The target is an HTH arsR-type domain-containing protein.

Target sequence: MGHGAKPPTTAAPRTRLTPQAAQQVATTLQALSTPSRLLILARLREGPLAATELAAEVGMEQSACSHQLRLLRNLGLVLGTRKGRSVVYSLYDNHVAELLDQALYHVEHQRLGLPDPAPEDPGR

Starting minibinder sequence: SYAAKKLLARLKARRAYLFDKADYLDELAKKNPSPAVEQESKDTDEDIMDLEFFIADVEEYIKNN

Computed backbone of the complex, before any changes:
């Protein structure tokens, strides 16, 4: 145990996630902490949509939705593509779609394993 | 208000110009691809998106005032 095997070079796995990288990941994950942004991402998971249509479908004012799209684009979670005389938004890539799916599956697992409303409704 | 509606008209005219510029850059890239043309096209697309955010803000202001 006195070989210093613990601290020296093999600490590379302990430094694998730098503070800067950790901050970038945390900032990206904070996008999932706001229900309105989750609703936007969930709708874009179903297919691309212009901002006006997206705002209507998720029940937001147009400027609020546009603001969220700007945030999500800057975080690398959505992509704007020029199509004719409009901009159509989509999820940035499949990694974003999978991230959203895993978050939703995890929440659903906790709901079923914790206070599950269905067991409290025996007449159903 | 008159001033906000005049601003909105100017912003929409600029949006039309930027879409025309983006179309031109797309055609130029097909004929003469270069890193400079690609970068200008990316910058123009970003300008369009930023302008659309601003237009949405002005439209909401007009709606509420």
């Amino acid at each position: 145990m006195g070989h210093g095997a613990k601290p020296p070079t093999t600490a590379a796995p302990r430094t694998r996630l730098t503070p800067q990288a950790a901050q970038q990941v945390a900032t990206t994950l904070q996008a999932l902490s706001t229900p309105s942004r989750l609703l936007i991402l969930a709708r874009l998971r179903e297919g691309p949509l212009a901002a006006t249509e997206l705002a209507a479908e998720v029940g937001m004012e147009q400027s609020a939705c546009s603001h969220q799209l700007r945030l999500l684009r800057n975080l690398g979670l959505v992509l704007g593509t020029r199509k004719g005389r409009s901009v159509v938004y989509s999820l940035y890539d499949n990694h974003v779609a999978e991230l959203l799916d895993q978050a939703l599956y995890h929440v659903e697992h906790q709901r079923l394993g914790l206070p599950d409303p269905a067991p409290e409704d025996p007449g159903r | 208000s008159y001033a906000a509606k005049k601003l909105l008209a100017r912003l929409k005219a600029r949006r039309a110009y930027l879409f025309d510029k983006a179309d031109y850059l797309d055609e130029l890239a097909k004929k003469n691809p270069s890193p400079a043309v690609e970068q200008e096209s990316k910058d123009t697309d970003e300008d369009i998106m930023d302008l659309e955010f601003f237009i949405a803000d002005v439209e909401e202001y007009i709606k509420n005032n």

All structures and outcomes described here are computed, and none has been measured in an experiment.

## Round 1

Q: Suppose A22->L/A56->N were introduced into the binder. What would happen to its binding?

A: It would probably weaken greatly, so the starting design remains the reference, our best so far. Binder A22, in helix 1, rests against target R82, while A56, in helix 2, grazes target S63 and S66. The variant has no reliable placement on the target. Larger side chains may crowd these spots, but neither substitution can be blamed alone.

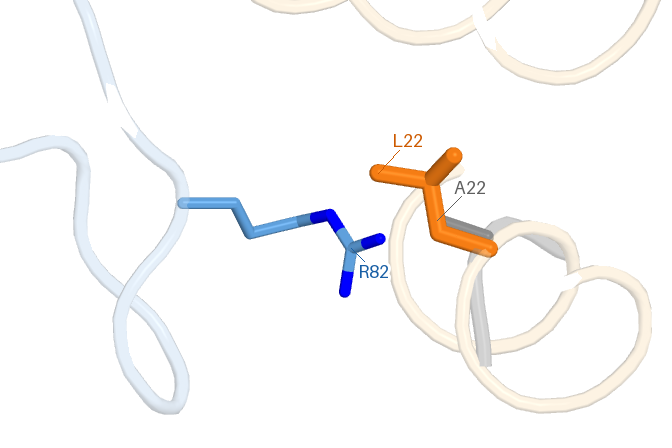
A22->L beside target R82, laid onto the reference pose, with the old side chain gray, the new one orange and the target blue. In every panel, a dashed line is a polar contact in that particular model; only those that persist from model to model count as bonds in the text.

## Round 2

Q: Can you help me understand how D26->W/F53->Q affects recognition of the target?

A: Predicted recognition suffers badly. In the reference, binder D26 forms a salt bridge with target R82, and binder F53 lies against target S66, L69 and R70. No dependable complex emerges for the variant, which could reflect the lost charge, the lost nonpolar surface or both.

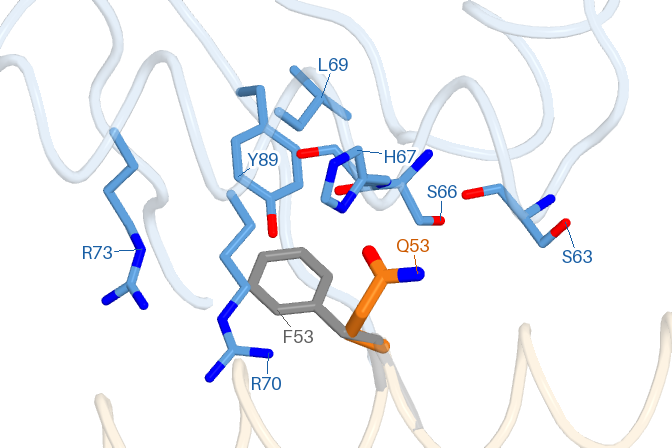
F53->Q, laid onto the reference pose, near target S66, L69 and R70.

## Round 3

Q: What is your verdict on F19->D: a help, a hindrance or neither?

A: A major hindrance, by prediction. The ring of binder F19, in helix 1, nestles against target R82, R85 and S86. With aspartate there, the binder cannot be placed with any certainty. An acid might seem suited to arginines, but they also offer flat faces and hydrocarbon stems, which a ring probably covers better.

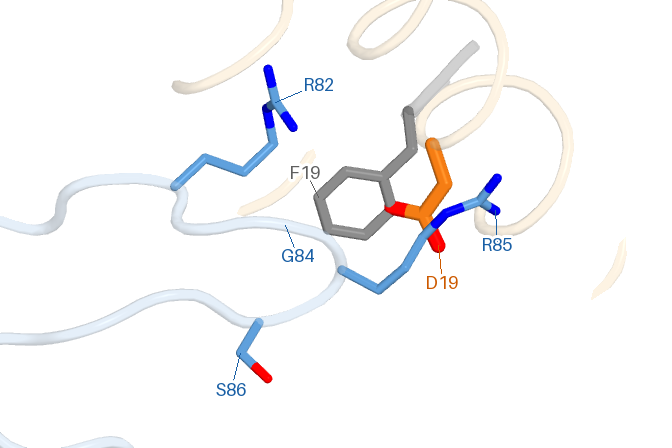
F19->D with target R82, G84, R85 and S86.

## Round 4

Q: Does D45->L undermine what the reference already does well?

A: No, it is predicted to build on it, and this variant becomes the reference. Binder position 45, in helix 2, trades a salt bridge with target R82 for packing against target T81. Binder A22 also gains a backbone hydrogen bond to target R82, and binder M49 reaches target Y89. Leucine may seat the binder better along this strand, while binder D23 and D26 still supply charge partners for the arginine.

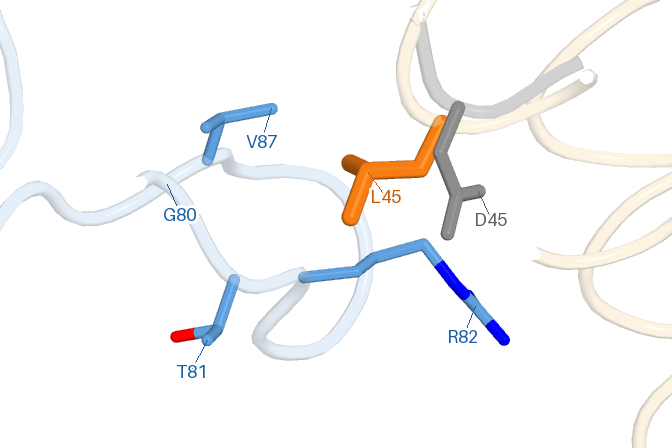
D45->L with target G80, T81, R82 and V87.

## Round 5

Q: Is binding enhanced by F19->T?

A: No, predicted binding is sharply diminished. Without the binder's ring against target R82, R85 and S86, no convincing bound arrangement appears. Neutral threonine fails as aspartate does, which suggests that the trouble is the loss of a large aromatic surface.

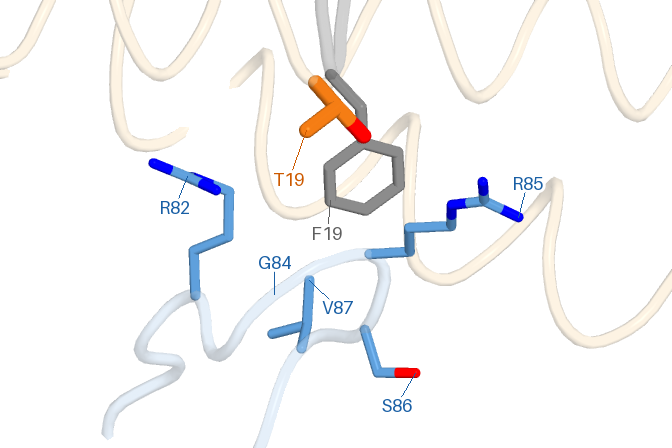
F19->T with target R82, R85 and S86.

## Round 6

Q: Does D20->W give better affinity than the reference has?

A: No, poorer predicted affinity. Binder D20, in helix 1, makes a salt bridge with R85 in a target loop. Tryptophan only brushes that arginine, and binder A16 loses its backbone hydrogen bond to it. The charge pair plausibly holds the loop in position against the helix.

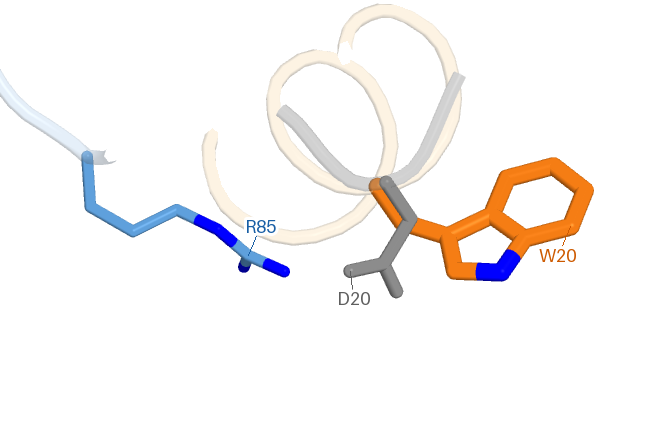
D20->W beside target R85.

## Round 7

Q: Suppose we introduce K63->R. What happens to binding?

A: Little change is predicted, and the reference stays. Binder K63, near the end of helix 2, forms a salt bridge with target E61. Arginine finds no lasting partner, while binder F19 gains a backbone hydrogen bond to target R85. Either these changes offset each other or the bridge contributes little.

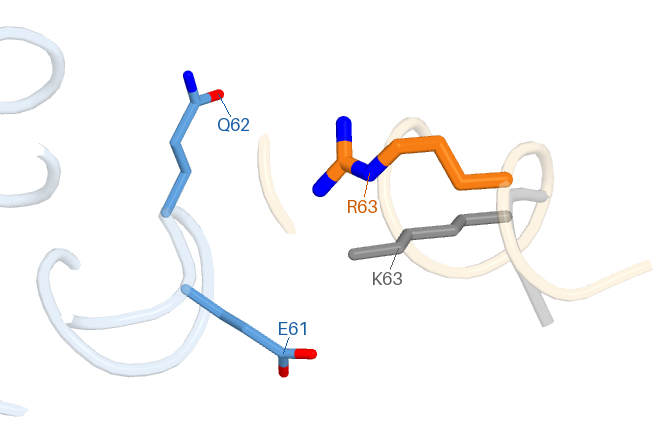
K63->R with target E61 and Q62.

## Round 8

Q: How does L45->Q/I48->T affect the binder's recognition of the target?

A: Modelled recognition suffers greatly. Binder position 45 swaps packing against target T81 for a hydrogen bond to the backbone of target G80, while position 48 just skims target V87 either way. Binder E52 gains contact with target V87 and binder D57 bridges to target R70, but the binder's D50 bridge to target R73 and A56 contact with target S63 disappear. Making both helix 2 positions polar may shift the helix unfavorably.

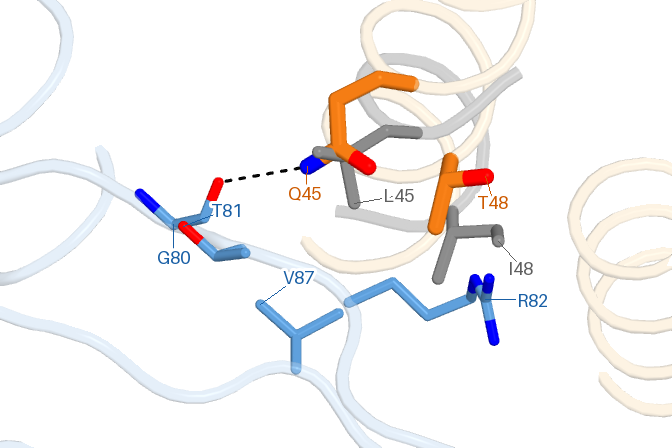
L45->Q/I48->T with target G80, T81, R82 and V87.

## Round 9

Q: Would you call M49->D/A56->H a help, a hindrance or neither?

A: A severe hindrance to predicted binding. Binder M49, in helix 2, sits among target R73, G80, V87 and Y89, and binder A56 meets target S63. The variant yields no trustworthy complex. Aspartate may be too short and polar for the first site, or histidine too bulky for the second.

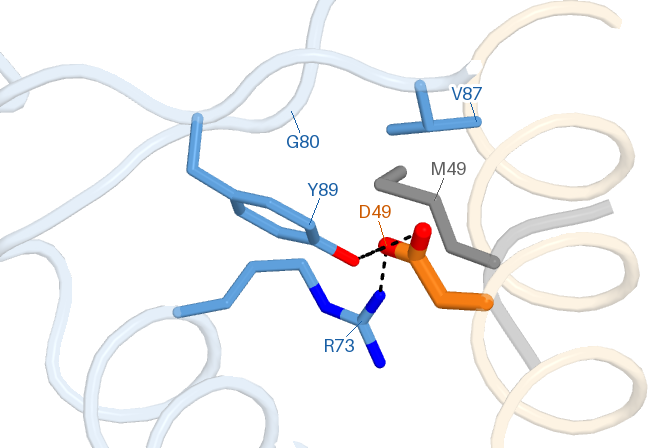
M49->D with target R73, G80, V87 and Y89.

## Round 10

Q: Does A22->I/M49->D undermine the reference's strengths?

A: Yes, the prediction is that it undermines them severely. Binder A22 lies close enough to target R82 for a backbone hydrogen bond, which branched isoleucine could obstruct. Aspartate again removes the methionine that reaches target V87 and Y89. With no reliable placement for the variant, the contacts cannot separate these explanations.

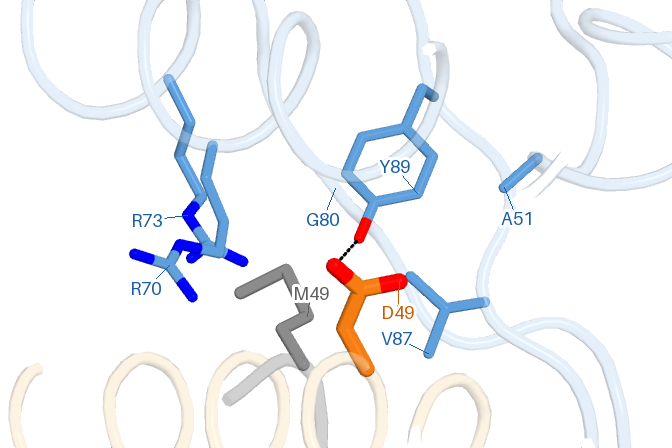
M49->D amid target R70, R73, V87 and Y89.

## Round 11

Q: Is binding enhanced by M49->E/F53->V?

A: Yes, predicted binding is enhanced, and both substitutions enter the reference. Binder E49 keeps the packing against target R73, V87 and Y89, adding a salt bridge to the arginine and a hydrogen bond to the tyrosine. Binder V53 fits against S66, H67 and R70 on the target helix, although binder L45 leaves target T81. Glutamate seems long enough to pack and pair its charge at once, but the credit belongs to the pair.

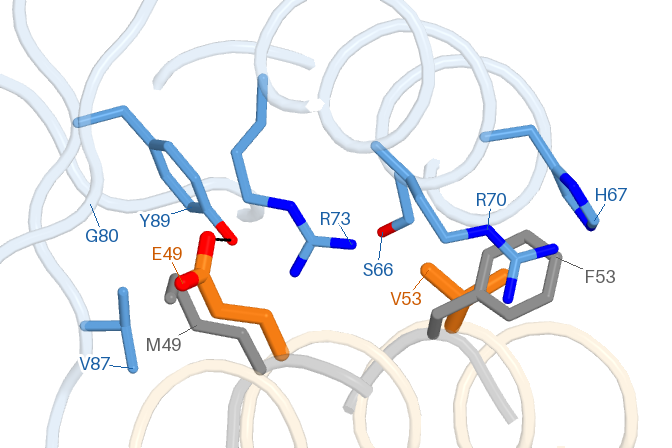
M49->E/F53->V with target S66, H67, R70, R73, V87 and Y89.

## Round 12

Q: Does A22->L/V53->E give better affinity than the reference?

A: No, the computed affinity is poorer. Binder E53 gains a hydrogen bond to target H67 and a salt bridge with target R70, yet binder D57 loses its hold on that histidine. Binder L22 still touches target R82, but without the backbone hydrogen bond. The new polar contacts may simply cost more than they add.

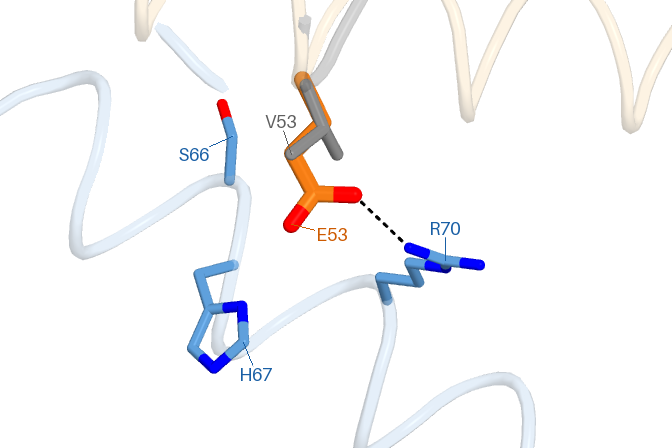
V53->E with target S66, H67 and R70.

## Round 13

Q: Suppose the binder carried E49->D/V53->F. What would become of its binding?

A: It is expected to weaken drastically. The reference uses these positions to grip target R73, V87 and Y89 and the helix around target H67, whereas the variant finds no dependable fit. Earlier references tolerate F53, so suspicion falls on aspartate, a carbon shorter than glutamate, though it is not tested alone.

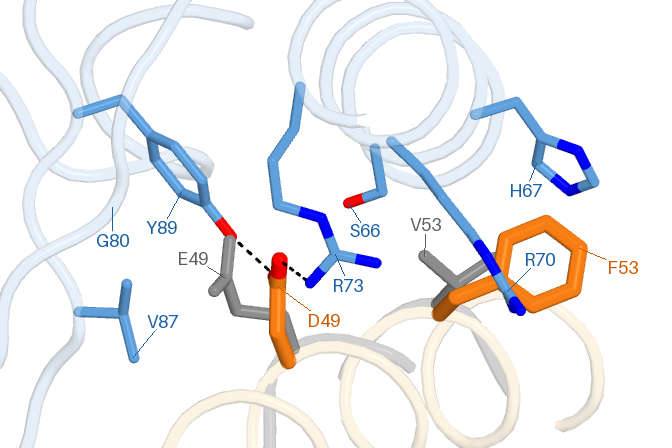
E49->D/V53->F with target S66, H67, R70, R73, V87 and Y89.

## Round 14

Q: What do you think E49->D/D50->F does to recognition?

A: Predicted recognition suffers heavily. Binder E49 and D50 both form salt bridges with target R73. Shortening one acid and replacing the other with a ring may leave that arginine poorly partnered, though the modelled complex is too uncertain to show it.

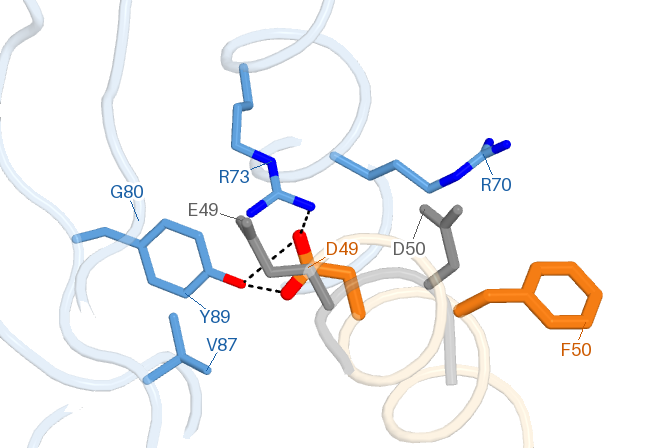
E49->D/D50->F with target R70, R73, V87 and Y89.

## Round 15

Q: Your verdict on E49->M/F54->P: a help, a hindrance or neither?

A: A predicted help, and the pair is carried into the reference. Binder M49 keeps the packing against target R73, V87 and Y89 but gives up glutamate's polar bonds. Its neighbors take over, as binder E46 bridges to target R73 and binder E52 hydrogen-bonds to target Y89. Binder position 54 has no persistent target contact before or after, and proline usually strains a helix, so the contacts do not explain its role.

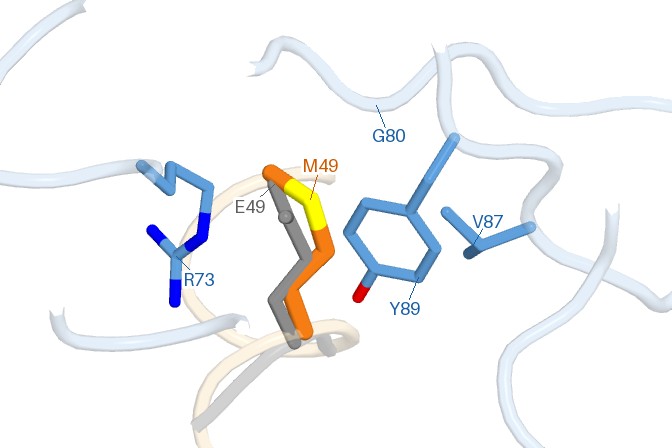
E49->M with target R73, G80, V87 and Y89.

## Round 16

Q: Does E60->K undermine what the reference does well?

A: No, it keeps pace in the prediction, and the reference is unchanged. Binder E60, late in helix 2, sits near the like charge of target E61 and hydrogen-bonds to target S63. Lysine turns the repulsion into a salt bridge but loses the hydrogen bond, perhaps an even trade.

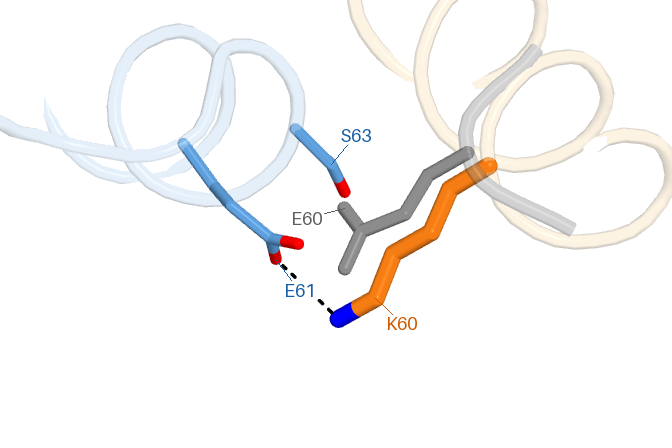
E60->K with target E61 and S63.

## Round 17

Q: Does the M49->D/D50->F variant enhance binding?

A: No, computed binding is greatly diminished, and no credible complex results. The binder gives up both the methionine lying against target R73, V87 and Y89 and an acid paired with that arginine. Every variant containing D49 fares badly, though always alongside another substitution.

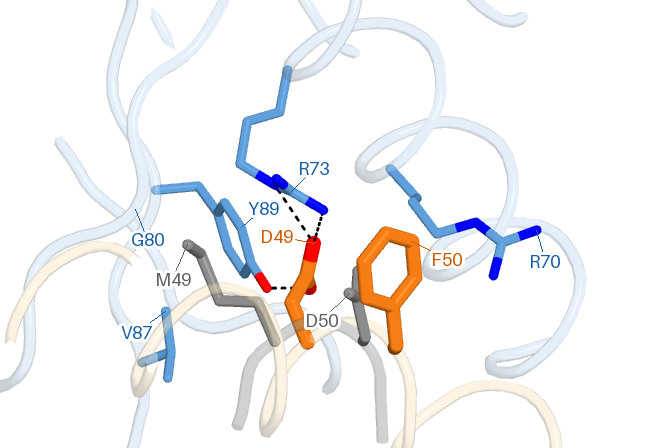
M49->D/D50->F with target R70, R73, V87 and Y89.

## Round 18

Q: Does M49->W give this binder better affinity than the reference has?

A: No, far poorer predicted affinity. Tryptophan still contacts target R73 and V87 and adds a hydrogen bond to the backbone of target G80. However, it loses target Y89, and binder A22 loses its backbone hydrogen bond to target R82. The rigid ring may disturb a fit that flexible methionine allows.

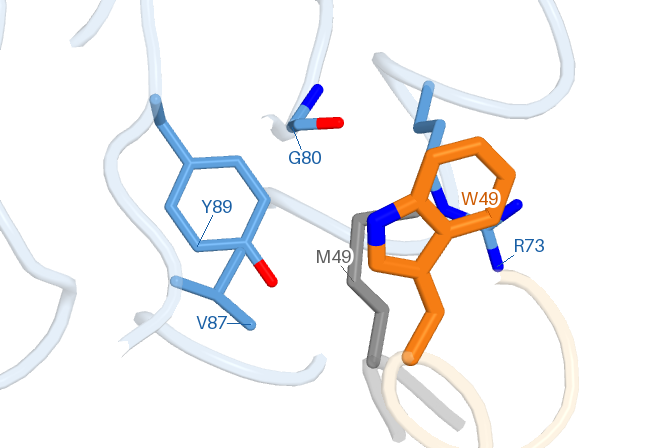
M49->W with target R73, G80, V87 and Y89.

## What the target wants

The best design overall comes from round 15. It carries D45->L/F53->V/F54->P, with methionine back at position 49, and is predicted to bind far better than the start, through a confidently modelled interface.

Final sequence: SYAAKKLLARLKARRAYLFDKADYLDELAKKNPSPAVEQESKDTLEDIMDLEVPIADVEEYIKNN

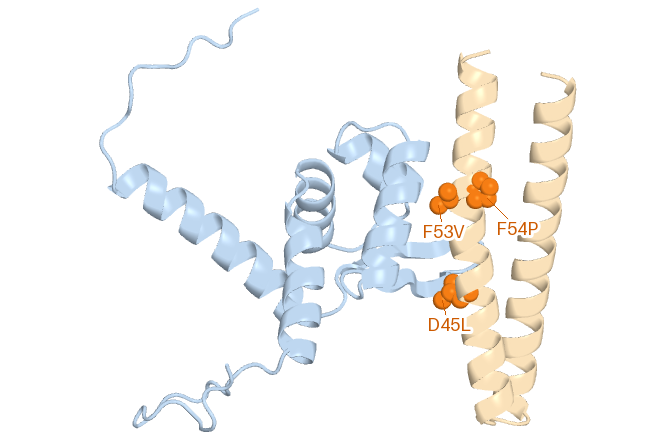
The whole final complex, with the target pale blue, the binder pale orange and the side chains that differ from the start as orange spheres.

On binder helix 1, the predictions favor an aromatic F19 and the acids D20, D23 and D26 around target R82 and R85. Single substitutions support F19 and D20 most directly, while the case for a small residue at 22 rests on paired changes.

On binder helix 2, they favor leucine at 45 and a long, flexible side chain at 49, methionine or glutamate, against target R73, V87 and Y89. Nearby binder acids such as E46 and D50 partner target R73, while binder V53 and D57 suit the helix around target H67. The substitutions tried at binder positions 60 and 63 make little difference.

The predictions argue against small polar residues at binder position 19, tryptophan at 20 or 49, polar residues at 45 and 48 together, and probably aspartate at 49. They favor a new salt bridge or hydrogen bond only when the surrounding fit is largely preserved.